Biochemist: The target is a co-chaperone DjlA N-terminal domain-containing protein from Hymenobacter.

Target sequence: MLHSLDSVACRSDGYVTEAVDEAAATIWHQQFTLLLKYLQQHPESCLRERVVWGTSAHMSTADNRAQALATFRATALDSARRAGLSSTEMVFLQKILGEVNPARLD

Starting minibinder sequence: SDAARRFLRAFEGLSPEQQRKFLKFLAEFILAFARNGGKLDREMFREFYEIFRKNFPDDPEAERVFEQLLKILRSQ

The two are predicted to dock like this:
């Protein structure tokens, strides 16, 4: 099913892309390991960019953006450690976390 | 793949408003599928078909998109 969402992500524009971003951010928050493993297995995926934009947009409305980003990163790293991700998977995760920025739309 | 292409073609036949609603439904369906151990049993199918029908009442184009999604699951 993630492949179905990915096919839409690769073809979407404008108005629909916003909905893809929200879907990607929702899956990241609720099924983090599933999405991370998919992205690592599919380096050509369009969903990586959608995750970065969707999660960045989600934090852009926070009262304290710097704290929201720090919490987001800490939560993701903690979830990854509990899931027993390999060192390669952790390096990949850290790259994605480095791209997330609540000010992307500023 | 042919299955992903057929899904995408059916999805692109929807209006932008329908596409946005379907993407919200798709995200929830993906999450429930993962929580159900990566399987679509009879109870989960019935639940999600009811949700689908509420979001897309009397909508044969959206029903075709849902059918293509189910075909992808069966091919996995």
């Amino acid at each position: 099913m993630l492949h179905s969402l990915d096919s839409v992500a690769c073809r979407s524009d404008g108005y629909v892309t916003e909905a893809v971003d929200e879907a990607a951010a929702t899956i990241w928050h609720q099924q983090f390991t599933l999405l991370l493993k998919y992205l690592q297995q599919h380096p050509e995926s369009c969903l990586r960019e959608r995750v970065v934009w969707g999660t960045s947009a989600h934090m852009s409305t926070a009262d304290n953006r710097a704290q929201a980003l720090a919490t987001f990163r800490a939560t993701a790293l903690d979830s990854a450690r509990r899931a027993g991700l390999s060192s390669t998977e952790m390096v990949f995760l850290q790259k994605i976390l480095g791209e997330v920025n609540p000010a992307r739309l500023d | 793949s042919d299955a992903a292409r057929r899904f995408l073609r059916a999805f692109e036949g929807l209006s932008p408003e329908q596409q946005r609603k379907f993407l919200k439904f798709l995200a929830e369906f993906i999450l429930a599928f993962a929580r159900n151990g990566g399987k679509l049993d009879r109870e989960m199918f019935r639940e999600f078909y009811e949700i689908f029908r509420k979001n897309f009442p009397d909508d044969p184009e959206a029903e075709r998109v849902f059918e293509q999604l189910l075909k992808i699951l069966r091919s996995q």

Structural biologist: All the structures and outcomes here are computed, and none has been measured in an experiment.

Biochemist: The first edit is L23R. In the binder's second helix, L23 sits against the target's V8, A19 and V20. What does arginine do there?

Structural biologist: It ranks far worse than the starting design, our baseline, and the binder has no reliable predicted position. Those target side chains are small and nonpolar, so they probably suit leucine and offer nothing to offset burying a charge.

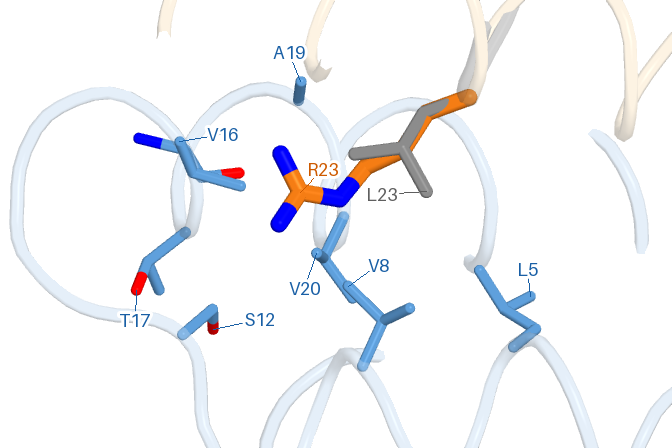
L23R overlaid on the baseline pose near target V8, A19 and V20, with the old side chain gray, the new one orange and target residues blue. These views use one predicted model apiece and draw its polar contacts as dashes; some don't hold up in repeat predictions, and the text doesn't count them.

Biochemist: One turn earlier, binder Q19 rests on target V16. How does Q19M fare?

Structural biologist: The calculation strongly disfavors it and cannot place the binder with confidence. Methionine looks like a reasonable partner for valine, so the contacts don't explain this result.

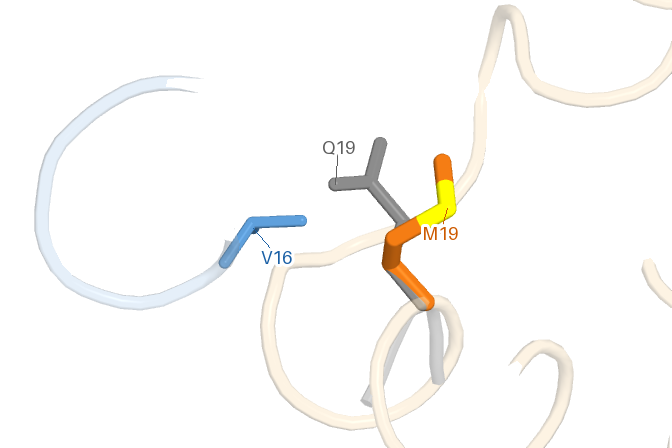
Q19M overlaid on the baseline pose beside target V16.

Biochemist: Binder R20 lies against target Y15 and A19, hydrogen-bonds to the Y15 backbone and forms a salt bridge with E18. What about R20L?

Structural biologist: That ranks much worse. Leucine keeps only the contact with Y15, while binder Q19 loses target V16 and binder L23 loses target V20. Its branched bulk may fit poorly here and disturb the neighboring packing.

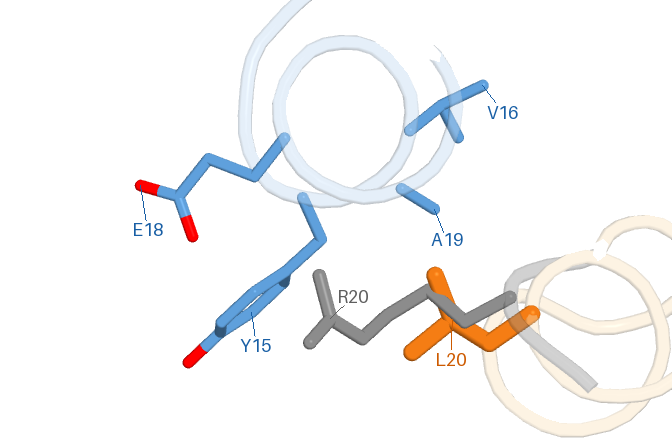
R20L with target Y15, V16, E18 and A19.

Biochemist: Farther along that helix, binder L31 meets target I27, Q30 and Q31. What happens with L31R?

Structural biologist: It is predicted to be very harmful, and no dependable binding arrangement emerges. Leucine probably covers I27 and the hydrocarbon parts of the glutamines, a job for which a long, charged side chain is less suited.

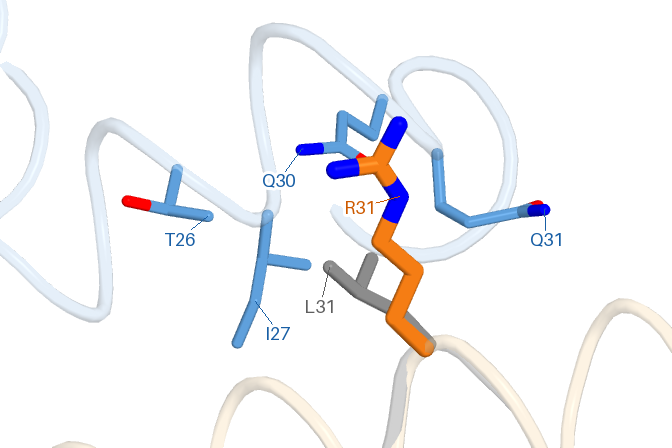
L31R overlaid on the baseline pose with target T26, I27, Q30 and Q31.

Biochemist: R20D puts aspartate in place of the arginine that reaches target Y15, E18 and A19. How does it compare?

Structural biologist: It ranks far below the baseline, with the binder's placement uncertain. A negative charge near target E18 would plausibly be repelled, and aspartate is also a poor helix former.

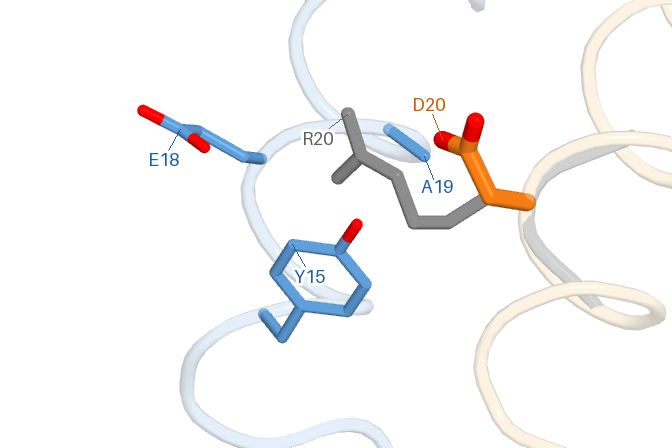
R20D overlaid on the baseline pose near target Y15, E18 and A19.

Biochemist: In the binder's first helix, E12 makes a salt bridge with target R11. What is the result of E12G?

Structural biologist: The calculation disfavors it heavily. Glycine makes no consistent target contact, binder P16 loses target Y15, and binder R20 loses its hydrogen bond and salt bridge. Both the missing charge pair and a more flexible helix could contribute, and this variant cannot separate them.

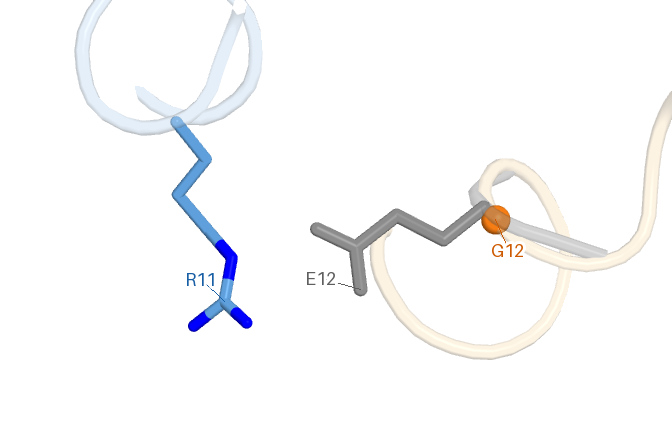
E12G beside target R11.

Biochemist: Binder A34, late in the second helix, touches target Q31. Does A34E change anything?

Structural biologist: It is predicted to be harmless, ranking about level with the baseline, so alanine stays. Glutamate keeps the Q31 contact and also reaches target L34. There seems to be room at this edge, but an extra contact need not bring a gain.

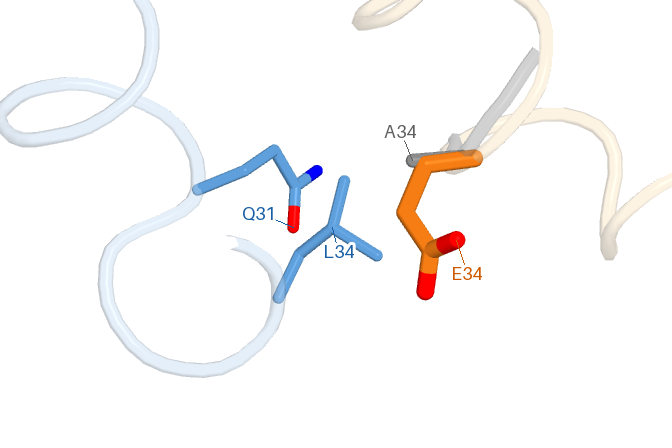
A34E with target Q31 and L34.

Biochemist: Binder E28 only grazes target T26. What about E28P?

Structural biologist: That variant ranks far worse. Proline has no persistent contact with the target, and binder A34 loses target Q31. Proline lacks the backbone NH needed for helical hydrogen bonding, so it probably distorts the helix that carries much of the interface.

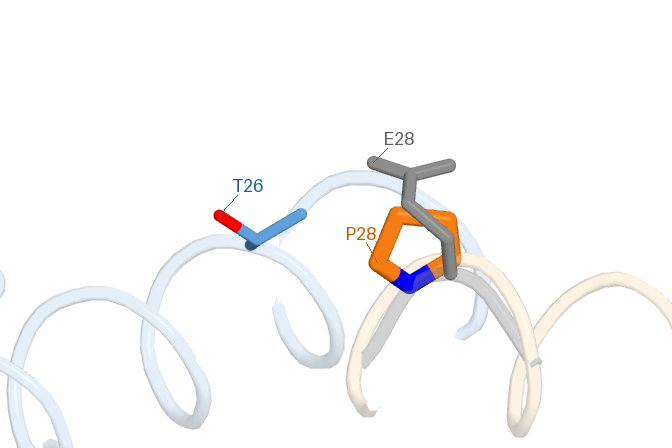
E28P near target T26.

Biochemist: Back in the first helix, binder F7 leans on target S4. How does F7I do?

Structural biologist: It is strongly disfavored, and the model finds no convincing way to seat the binder. The serine contact alone hardly explains that. The flat ring may fill space or support the binder's fold in a way that isoleucine cannot.

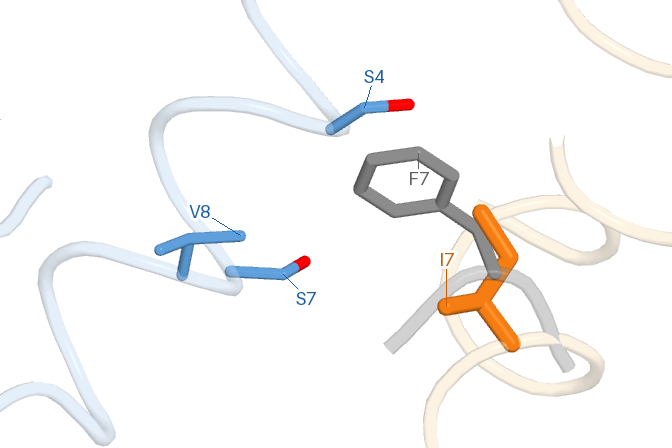
F7I overlaid on the baseline pose with target S4, S7 and V8.

Biochemist: Binder R35 just brushes target Q30 and Q31. What does R35L do?

Structural biologist: It ranks worse. Leucine only skims Q31, while binder L8 loses target S7 and binder L23 loses target V20. A polar side chain may better suit this spot beside the glutamines, though the distant losses have no obvious explanation.

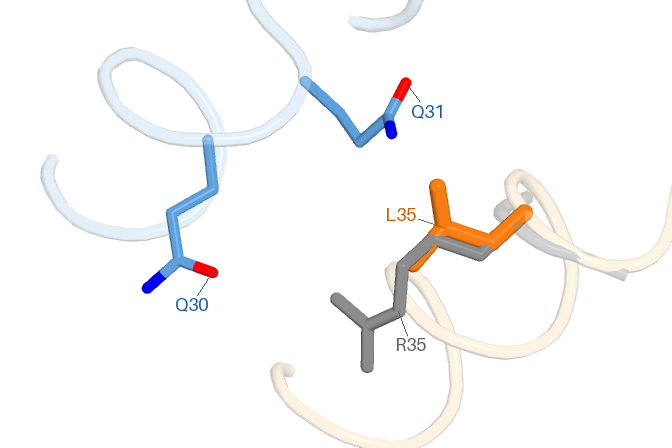
R35L beside target Q30 and Q31.

Biochemist: With R20A, alanine replaces the binder arginine that contacts target Y15 and A19 and pairs with E18. What is the outcome?

Structural biologist: It ranks better and becomes the baseline. Alanine still touches Y15, although arginine's other interactions disappear and binder A34 loses target Q31. So the salt bridge is dispensable in the model. A small, helix-friendly residue may settle against Y15 without leucine's bulk or aspartate's charge.

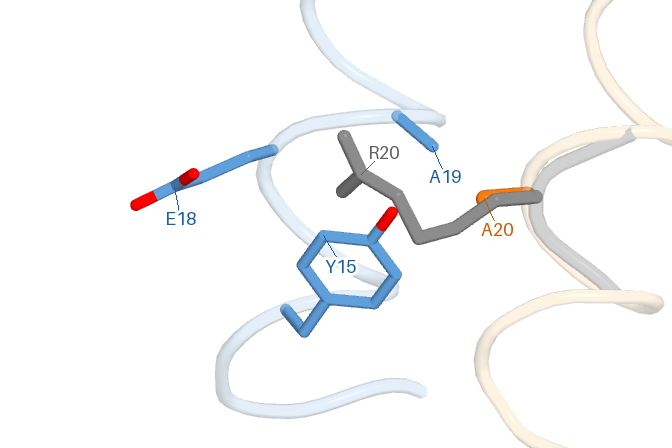
R20A with target Y15, E18 and A19.

Biochemist: Near the start of the second helix, binder P16 rests against target Y15. What does P16K do on top of R20A?

Structural biologist: The calculation favors it, so it is carried forward too. Lysine trades the Y15 contact for a salt bridge with D13, in a target loop, and packing against target V16. It likely benefits from having both a charged tip and a hydrocarbon stem.

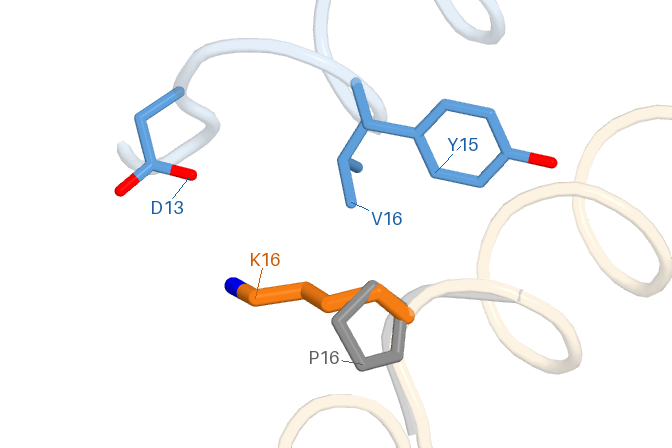
P16K with target D13, Y15 and V16.

Biochemist: L31I swaps in an isomer of the binder leucine that contacts target I27, Q30 and Q31. How does that rank?

Structural biologist: It is predicted to be helpful and joins the baseline. Isoleucine retains those partners and adds target T26. Branching closer to the backbone may fit this stretch of target helix more snugly while keeping the position nonpolar.

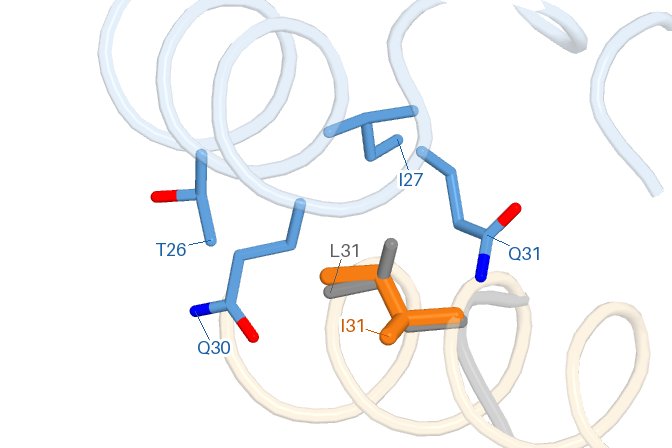
L31I with target T26, I27, Q30 and Q31.

Biochemist: Binder I31 now spans target T26, I27, Q30 and Q31. What about I31H?

Structural biologist: It ranks much worse. Histidine touches Q30 and hydrogen-bonds to Q31, but gives up T26 and I27. Binder L26 gains target M1, while binder I30 loses target L5 and binder R35 loses a hydrogen bond that it makes to target Q30 in the baseline. Together with the arginine result, this suggests that nonpolar packing matters more here than polar bonding.

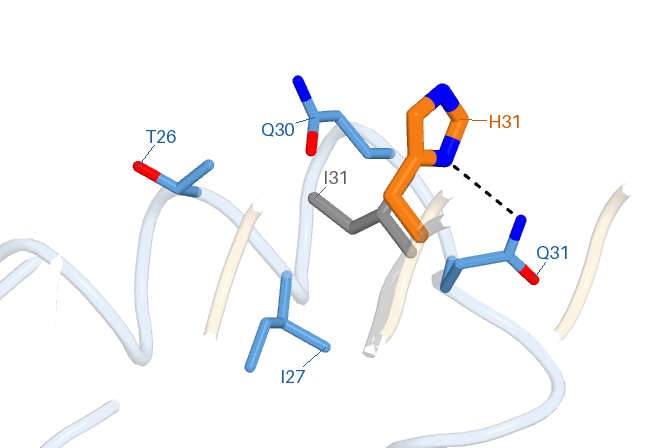
I31H with target T26, I27, Q30 and Q31.

Biochemist: Binder E17, early in the second helix, makes only glancing contact with target Y15. How does E17L fare?

Structural biologist: The ranking is essentially unchanged, and the edit is not kept. Leucine is just as marginal a neighbor for Y15, so the position probably points too far away to exploit a hydrophobic side chain.

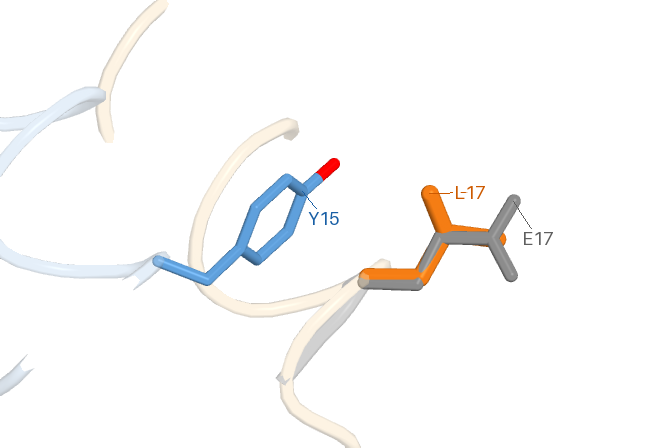
E17L near target Y15.

Biochemist: And E17M, replacing that same glutamate at the fringe of target Y15?

Structural biologist: It is predicted to be neutral, so glutamate remains. Methionine also only grazes Y15. Binder K16 loses its salt bridge with target D13 without an evident penalty, which cautions against crediting that bridge alone for the benefit of P16K.

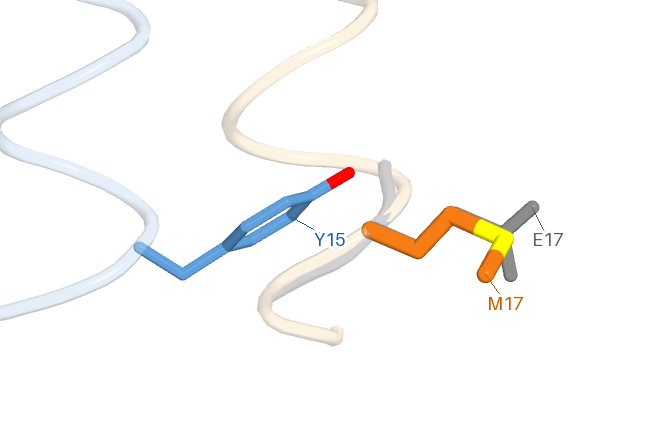
E17M near target Y15.

Biochemist: Which design is best overall?

Structural biologist: The one carrying P16K/R20A/L31I. It ranks far better than the start, and its interface is predicted with confidence.

Final sequence: SDAARRFLRAFEGLSKEQQAKFLKFLAEFIIAFARNGGKLDREMFREFYEIFRKNFPDDPEAERVFEQLLKILRSQ

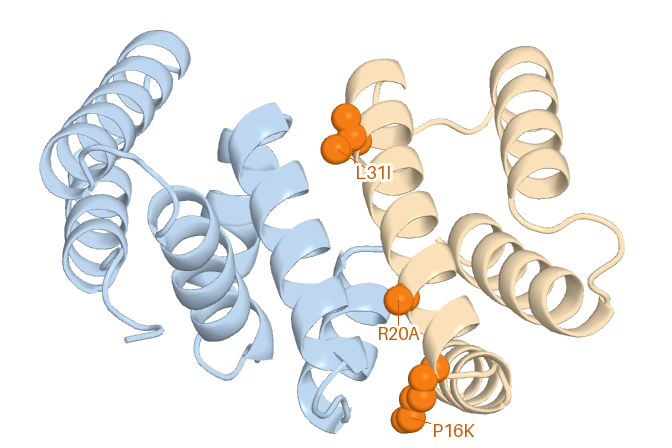
The final complex, with the target pale blue, the binder pale orange and the side chains that differ from the start as orange spheres.

Biochemist: So what does this target want from a binder?

Structural biologist: The predictions favor a largely nonpolar face centered on the binder's second helix. Binder L23 covers target V8, A19 and V20, and position 31 does best with isoleucine against target T26, I27, Q30 and Q31. Binder L26, A27 and I30 pack between them, F29, F33, L69 and L73 surround target M1, and L8 and F11 meet target V8, though none of those positions was varied.

Around that face, the calculation favors keeping the binder's aromatic F7 by target S4, acidic E12 opposite target R11, Q19 on target V16 and R35 by target Q30. It prefers lysine at binder position 16, near target D13 and V16, and a small alanine at 20, against target Y15. Binder positions 17 and 34 tolerate the edits tried, without gain.

The predictions argue against arginine at binder position 23, arginine or histidine at 31, and leucine or aspartate at 20. They also discourage glycine at 12 and proline at 28, which may weaken the helices, and making 19 or 35 hydrophobic with methionine or leucine, respectively.